# Mutating a minibinder against a bacterial PadR domain

The target was a bacterial transcription regulator PadR N-terminal domain-containing protein.

Target sequence: MAARGSKPTAEAIAKAARTARERGADDPAQRRPAGRSMDVFGGEIRRRDIFRLLVLHLIEREDQYGNRLIEEIERITEGVISVNPNTIYPLLRQLEAQGMIKGDWEHPDRRTRRYYSITAAGRREHRRLRAEVEPFLDSVIRSVTLIKHEIYGDAD

Starting minibinder: PPRRFSPRVLELLQRPLGGLFGSRREFDAFVEAFYRAMADRPPESDEERLEAFIKSAFQYAIENDDQ

Folding the sequences together gives this model.
């Protein structure tokens, strides 16, 4: 059935990422996070920074819980970015462990929702990420504009 | 078979998006996975193909945030 094509697609992408990571993960010299994150490849910080920025931005606007973050990310990006529970909750746990957000259960006697609020450290990290991510986004915008011209323009 | 981006378009795509991938090898593998997905659900236009590529690259990055 054609309906199952999208699921194998996601798995193929995940396998490709795993294979590429295995080649780079065992070489400490190739995985220097500082000073070289602006290279075309090897910028693991950039993909992590985008996701962290989006989540901290939304929590700074108002307290959030995981499923609402999933819905809000998809809404504000108009579907460019979609996340699932297996992606969002590990990040929330990491941010909480780092002191960037604080979690409280909505109902002390039920495990339905854990609300997160931003801390002072989280606000500082949000400002740092805004500054670091902006040049990357500007570069993407410029390149997409050039690509659009190449594809749809009759450049003489 | 699905239409592939020209080498020039791929070069322009990898420049800004390269930071979403850990290596050239990771990027190339993503591109091939993208082409396989396009074979199952071909986009209706070149603009749709570009949009799908960009969306897939960001989706890949979020899903492979490594934890």
């Amino acid at each position: 059935m054609a309906a199952r094509g999208s699921k194998p697609t996601a798995e193929a992408i995940a396998k490709a990422a795993r294979t590429a990571r295995e080649r780079g993960a065992d070489d400490p010299a190739q995985r220097r996070p500082a000073g070289r994150s602006m290279d075309v490849f090897g910028g693991e910080i950039r993909r992590r920074d985008i996701f962290r920025l989006l989540v901290l931005h939304l929590i700074e606007r108002e307290d959030q819980y995981g499923n609402r973050l999933i819905e809000e990310i998809e809404r504000i990006t108009e579907g460019v970015i979609s996340v699932n529970p297996n992606t969002i909750y590990p990040l929330l746990r990491q941010l909480e462990a780092q002191g960037m957000i604080k979690g409280d259960w909505e109902h002390p006697d039920r495990r339905t929702r854990r609300y997160y609020s931003i801390t002072a450290a989280g606000r500082r990290e949000h400002r740092r990420l805004r500054a670091e991510v902006e040049p990357f986004l500007d570069s993407v915008i410029r390149s997409v504009t050039l690509i659009k011209h190449e594809i749809y323009g009759d450049a003489d | 078979p699905p239409r592939r981006f020209s080498p020039r378009v791929l070069e322009l795509l990898q420049r800004p998006l390269g930071g979403l991938f850990g290596s050239r090898r990771e990027f190339d593998a993503f591109v091939e996975a993208f082409y396989r997905a396009m074979a199952d659900r071909p986009p209706e236009s070149d603009e749709e193909r570009l949009e799908a590529f960009i969306k897939s690259a960001f989706q890949y990055a979020i899903e492979n945030d490594d934890q």

Every structure and outcome here came from computer prediction, and none was measured at the bench.

## Candidate 1: D66->S

With D66->S, the incumbent, at this point the starting design, was matched in predicted binding. D66, in the binder's C-terminal tail, had formed salt bridges with the target's R21 and R47, while the serine could not be placed with confidence. Losing that charge cost nothing evident, perhaps because ion pairs on a mobile tail are worth little. The mutation was not kept.

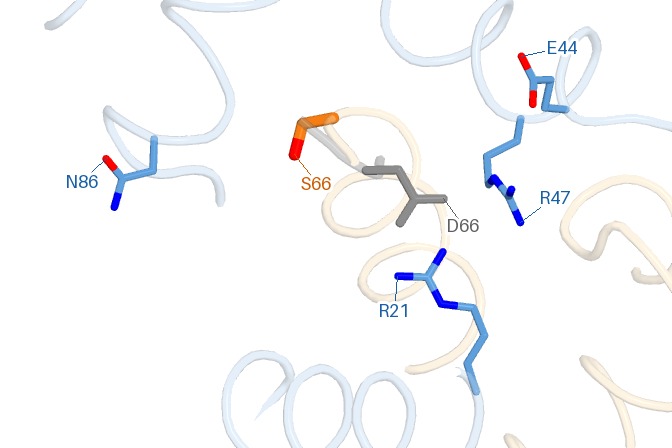
D66->S near the target's R21, E44, R47 and N86, with the old side chain in gray, the new one in orange and target residues in blue. Dashes in these pictures mark polar contacts in a single prediction; the text goes by what most predictions agree on, which may be fewer bonds.

## Candidate 2: R8->H

R8->H brought no real change in predicted binding. In the binder's first helix, R8 had made a salt bridge with the target's E150. The shorter, mostly neutral histidine simply rested against that glutamate, and binder D46 lost touch with target Y152. The salt bridge appeared dispensable, but with nothing gained, R8 stayed.

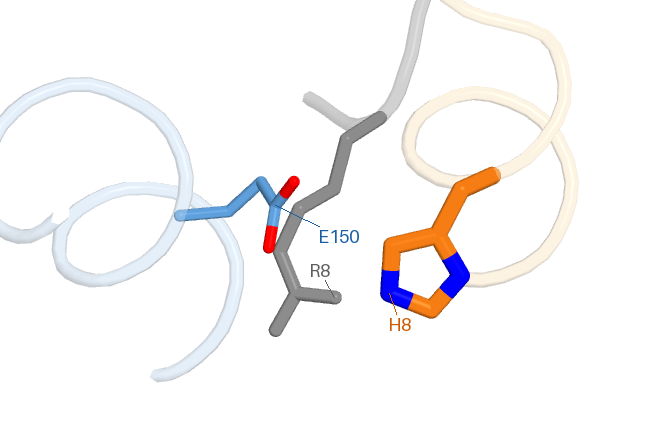
R8->H beside the target's E150.

## Candidate 3: E63->L

Put simply, E63->L was predicted to leave the binder sticking about as well as before. E63, late in the third helix, had no consistent partner on the target. Leucine lay against the target's A14 and K15 and formed a backbone hydrogen bond to R18. These additions brought no evident benefit, and the incumbent stood.

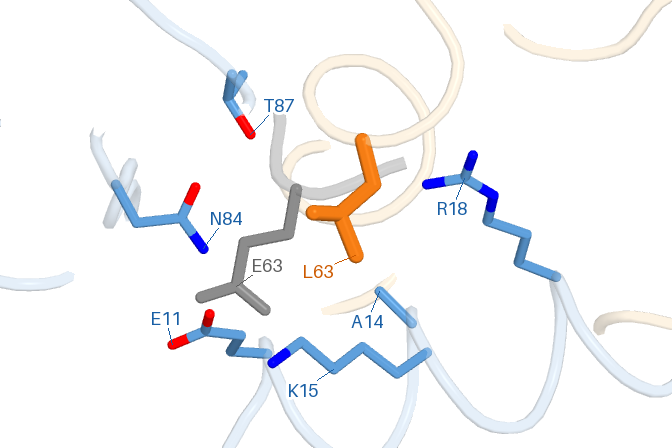
L63, from E63->L, with target residues including A14, K15 and R18.

## Candidate 4: I62->Y

Against I62->Y, the incumbent remained the better predicted binder. I62, on the third helix, had nestled against the target's F51 and I81, a greasy surface well suited to a branched hydrocarbon. The model found no reliable position for tyrosine, whose large ring and polar hydroxyl may have fitted that space poorly. Isoleucine was retained.

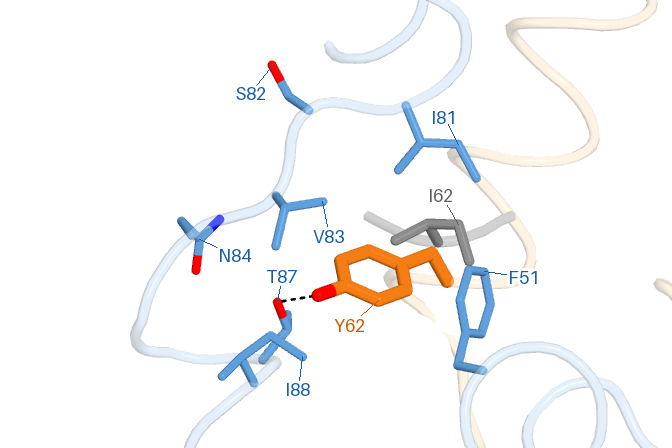
I62->Y among target residues including F51, I81, V83 and I88.

## Candidate 5: Q59->N

For Q59->N, computed binding was essentially unchanged. Q59, also on the third helix, had leaned on the target's S82 and hydrogen-bonded to its backbone. Asparagine, one carbon shorter, bonded to the backbone of both V80 and S82. Either amide seemed able to serve this target loop, and Q59 stayed.

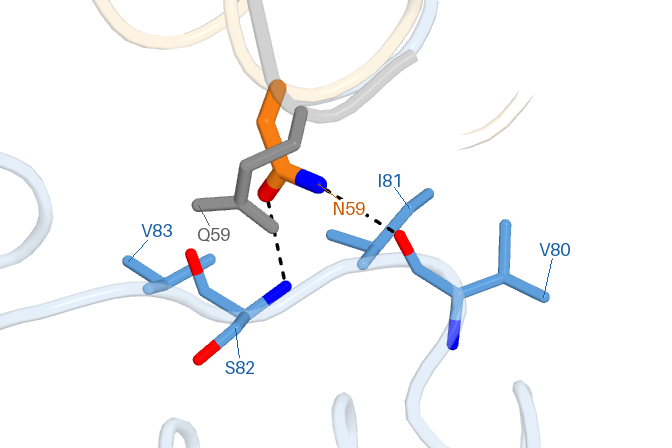
Q59->N next to the target's V80, I81, S82 and V83.

## Candidate 6: K55->A

K55->A made the binder hold the target more tightly in the prediction. The third-helix lysine had lain against the target's V80, whereas alanine only grazed V80 and I81. Elsewhere, binder E63 gained a salt bridge with target R18.

Removing a long, charged side chain from beside hydrophobic residues may have let the helix settle more comfortably, and alanine also favors helices. This candidate became the incumbent.

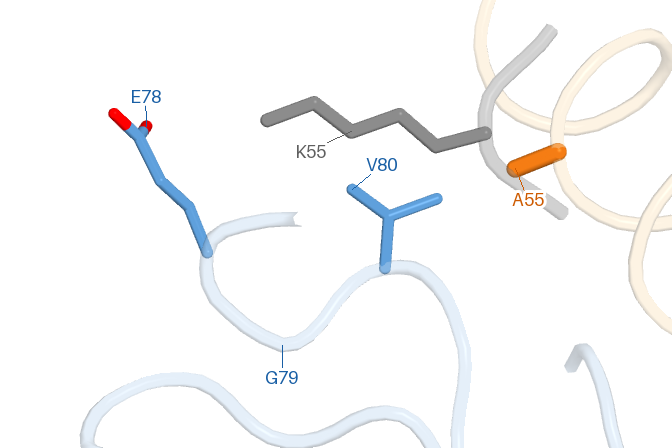
K55->A facing the target's E78, G79 and V80.

## Candidate 7: L20->A

The incumbent was predicted to outbind L20->A. At the end of the binder's first helix, L20 had packed against the target's R47 and F136 and made a backbone hydrogen bond to R47. The alanine's placement was uncertain. A methyl group probably could not fill the space between the arginine's hydrocarbon stem and the aromatic ring, and L20 was kept.

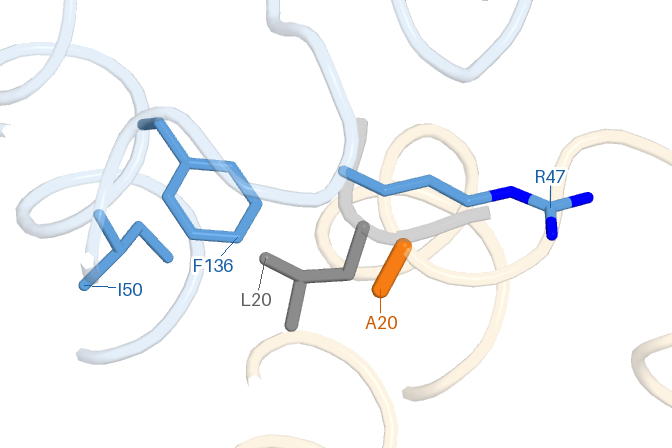
L20->A with the target's R47, I50 and F136.

## Candidate 8: P16->G

P16->G gave a better predicted binder. The proline, in the first helix, had pressed against the target's S139, V140 and S143. Glycine gave up that packing and made a backbone hydrogen bond to S143.

Proline has no backbone NH and restricts helix geometry, so removing its ring may have allowed a closer, better-aligned approach to the target helix. G16 joined A55 in the incumbent.

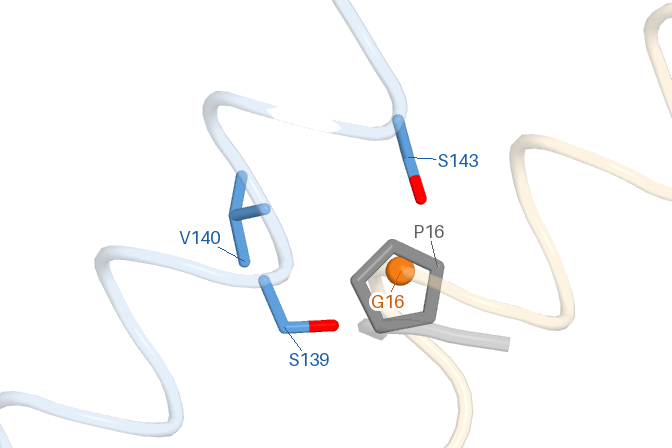
P16->G against the target's S139, V140 and S143.

## Candidate 9: I62->R

In short, I62->R was predicted to make the binder stick far less tightly. Isoleucine's packing against the target's F51 and I81 gave way to an arginine that the model could not settle anywhere with confidence. Like tyrosine, arginine is larger and more polar than isoleucine, and its full charge probably suited this hydrophobic patch even less. I62 again stayed.

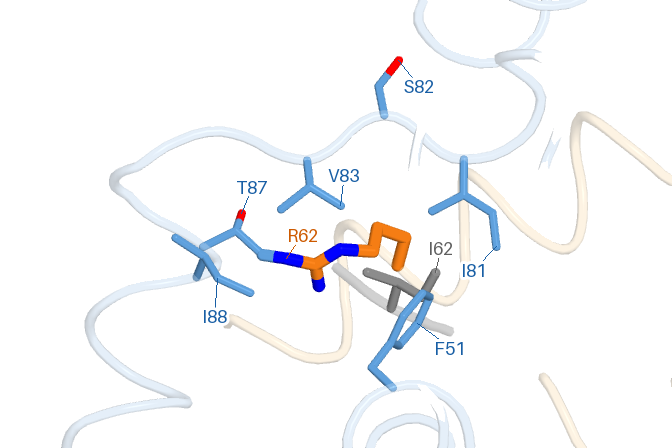
I62->R near target residues including F51, I81, V83 and I88.

## Candidate 10: Q14->E

Q14->E roughly equalled the incumbent in modelled binding. Both glutamine and glutamate at this first-helix position rested on the target's F41, although binder F58 lost its contact with target I50. The two side chains have nearly the same shape, which seemed to matter more here than charge. The mutation was set aside.

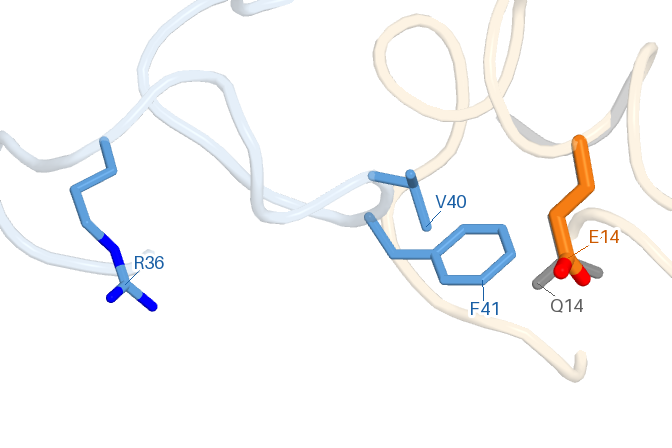
Q14->E alongside the target's R36, V40 and F41.

## Candidate 11: D65->E

D65->E produced no appreciable shift in predicted binding. In the binder's tail, D65 had touched the target's R48 and formed a salt bridge with it. The longer glutamate lay along R47 and R48 without that bridge, and binder R41 gained a hydrogen bond to the backbone of target G5. The ion pair did not appear essential, and the incumbent was unchanged.

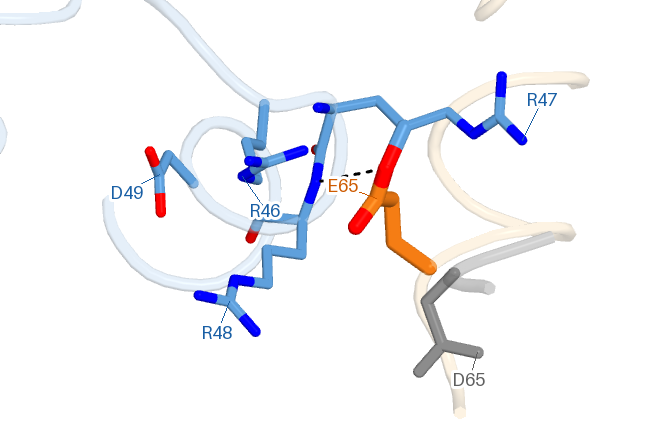
E65, from D65->E, by the target's R46, R47, R48 and D49.

## Candidate 12: E51->K

After E51->K, the binder was expected to grip the target much as before. Neither residue at this third-helix position made a lasting target contact, which probably explained why reversing the charge mattered so little. Binder F58 slipped away from target L137 without evident cost. E51 remained.

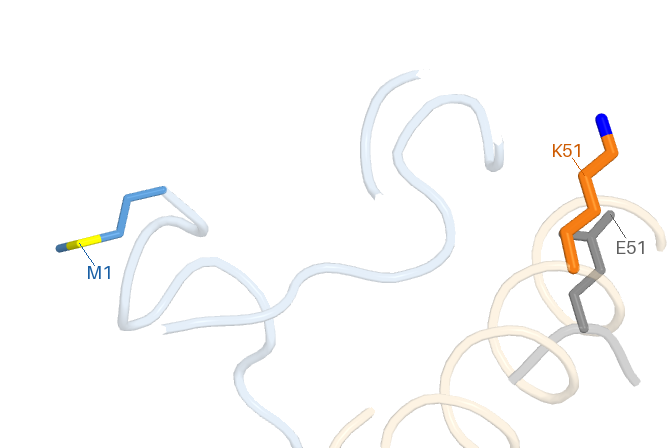
E51->K shown with the target's M1.

## Candidate 13: G19->P and E63->D

With G19->P and E63->D together, the incumbent was outperformed in predicted binding. G19, near the end of the first helix, had only brushed the target's V40, R47 and F136, while proline packed against V40, I45 and F136. On the third helix, E63 had paired with target R18 but also sat near the like-charged E11. Aspartate did neither and just skimmed S82.

Proline may have filled a hydrophobic gap, and the shorter acid may have eased repulsion. Neither was tested alone, so the credit could not be divided. Both were carried forward.

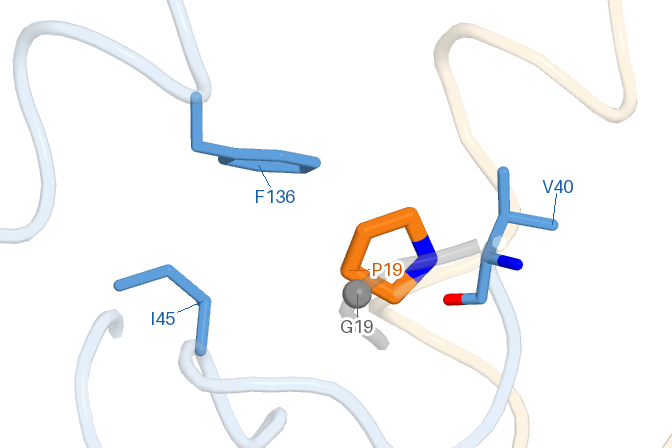
G19->P with the target's V40, I45 and F136.

## Candidate 14: L50->H

L50->H yielded a much worse predicted binder. L50, early in the third helix, had packed against the target's I147, and histidine touched both I147 and I151. Binder R25 and M38 picked up contacts with target G24 and T9, respectively. However, binder E47 lost its backbone hydrogen bond to target Y152, and binder F58 left target L137.

A polar ring among isoleucines probably carried a cost that the extra contacts could not repay, and it may have shifted the helix. Leucine stayed.

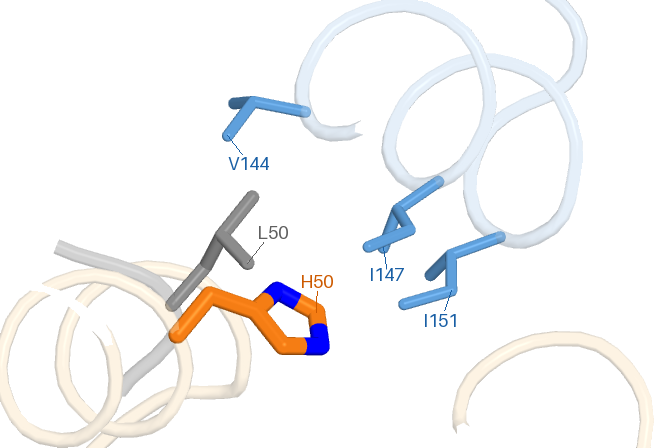
L50->H beside the target's V144, I147 and I151.

## Candidate 15: D65->A

D65->A tightened the binder's predicted hold on the target. In this incumbent, the tail aspartate had rested on the target's R48 and F51 with no salt bridge, and alanine kept both contacts. Binder Y60 gained a hydrogen bond to target R21, while binder F58 lost contact with target L137.

A small nonpolar group plausibly suited F51 better than an unpaired acid did. That would also fit the earlier glutamate, which kept the charge and brought no gain. A65 entered the incumbent.

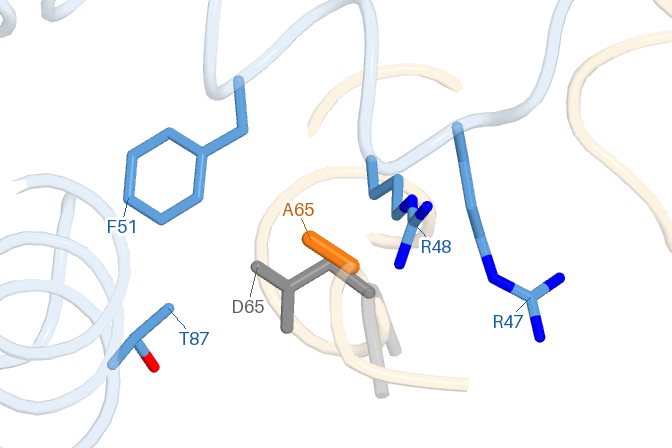
D65->A near the target's R47, R48, F51 and T87.

## Candidate 16: P2->I and V9->I

Combining P2->I with V9->I left the incumbent matched as a predicted binder. Position 2, in the binder's N-terminal loop, had no stable target contact before or after. In the first helix, V9 had packed against the target's I147 and I151, and isoleucine also reached E150.

Binder Y60 gained packing with target R21 but lost it with A14. Binder E26 lost its salt bridge to target R21, and binder F30 parted from target I13. These shifts may have cancelled out, and neither mutation was kept.

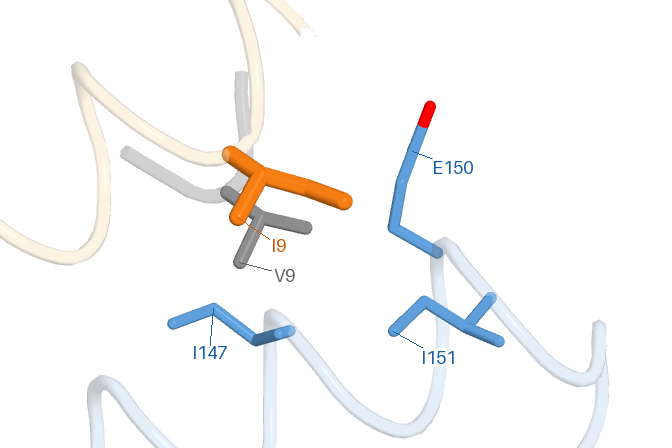
V9->I against the target's I147, E150 and I151.

## Candidate 17: Q59->Y

Q59->Y meant far weaker predicted binding. Glutamine's hydrogen bond to the backbone of target S82 disappeared. Tyrosine still touched S82, but stretched across the target's A10, E11 and A14 and hydrogen-bonded to E11. Binder D63 also gained a salt bridge with target R18.

Asparagine had preserved the S82 bond and been tolerated, which suggested that a compact amide engaging this loop was worth more than a bulky ring's wider reach. Q59 was retained.

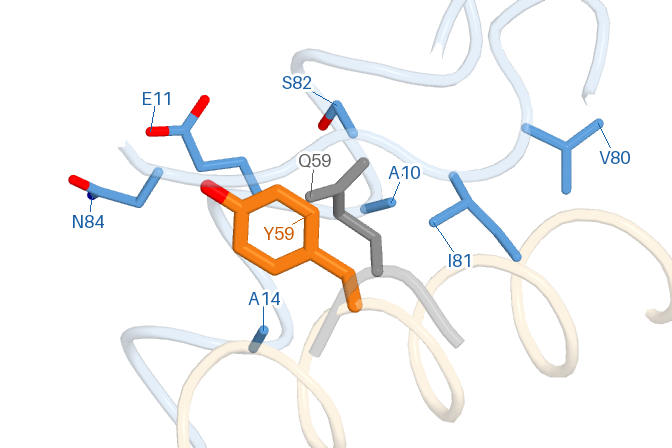
Q59->Y with target residues including A10, E11, A14 and S82.

## Candidate 18: A29->Y and D66->Y

Put plainly, A29->Y with D66->Y was predicted to leave the binder sticking about as before. A29, on the second helix, had hardly reached the target's A20, while tyrosine covered A20 and G24. By now D66 had no regular partner, and its replacement lay against the target's R48, F51, L91 and Q94, hydrogen-bonding to Q94. Binder Y60 traded packing on target A14 for R21.

The contacts did not explain why so much added surface brought no gain. Both mutations were dropped.

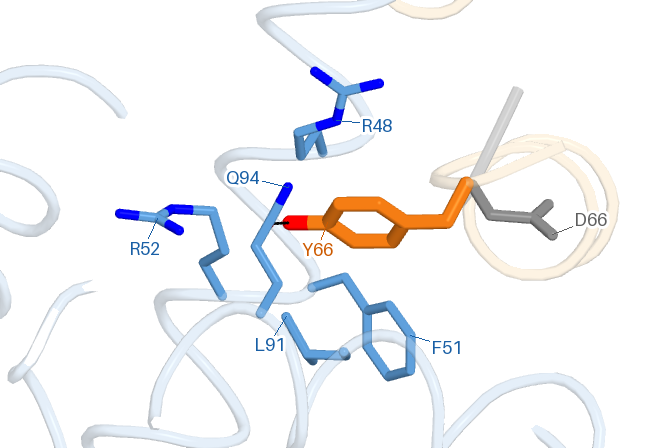
D66->Y among the target's R48, F51, R52, L91 and Q94.

## Candidate 19: L13->Y

L13->Y came out about level with the incumbent in computed binding. Leucine and tyrosine at this first-helix position both packed against the target's I147. Elsewhere, binder Y60 lost contact with target A14, and binder N64 lost its hydrogen bond to target R21. The site apparently had room for a ring but did not reward it, so L13 stayed.

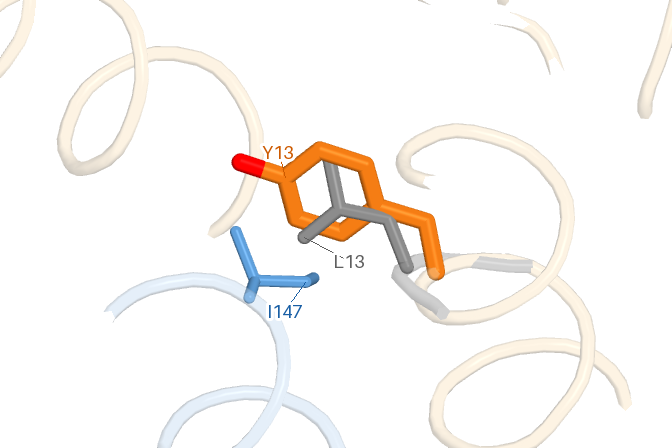
L13->Y next to the target's I147.

## The best design

The best design was candidate 15, which carried P16->G, G19->P, K55->A, E63->D and D65->A. It was predicted to bind far better than the starting design, and its interface was modelled with confidence.

Final sequence: PPRRFSPRVLELLQRGLGPLFGSRREFDAFVEAFYRAMADRPPESDEERLEAFIASAFQYAIDNADQ

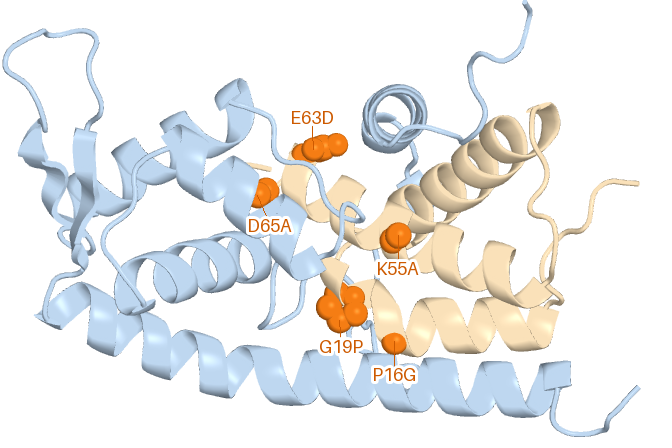
The whole final complex, with the target in pale blue, the binder in pale orange and side chains that differ from the start as orange spheres.

## What this target wants from a binder

The predictions favored well-fitted hydrophobic side chains at three binder positions: leucine at 20 against the target's R47 and F136, leucine at 50 against I147, and isoleucine at 62 against F51. At binder position 59, they favored an amide that could hydrogen-bond to the backbone of target S82. Binder F21 and F27 on target F41, and binder F58 on target F136, also contributed modelled contacts but were never varied.

Elsewhere, the predictions favored small residues: glycine at binder position 16 by target S143, and alanine at 55 and 65 beside the target's V80 and F51, respectively. Proline at 19 and aspartate at 63 were favored as a pair. The salt bridges from binder positions 8, 65 and 66 appeared expendable.

The changes to avoid, by these predictions, were shrinking L20, putting a polar ring at 50, and placing a bulky ring at 59 or a large polar or charged side chain at 62. Extra contacts alone were a poor guide to predicted binding, which seemed to depend more on matching each side chain's size and polarity to its patch of the target.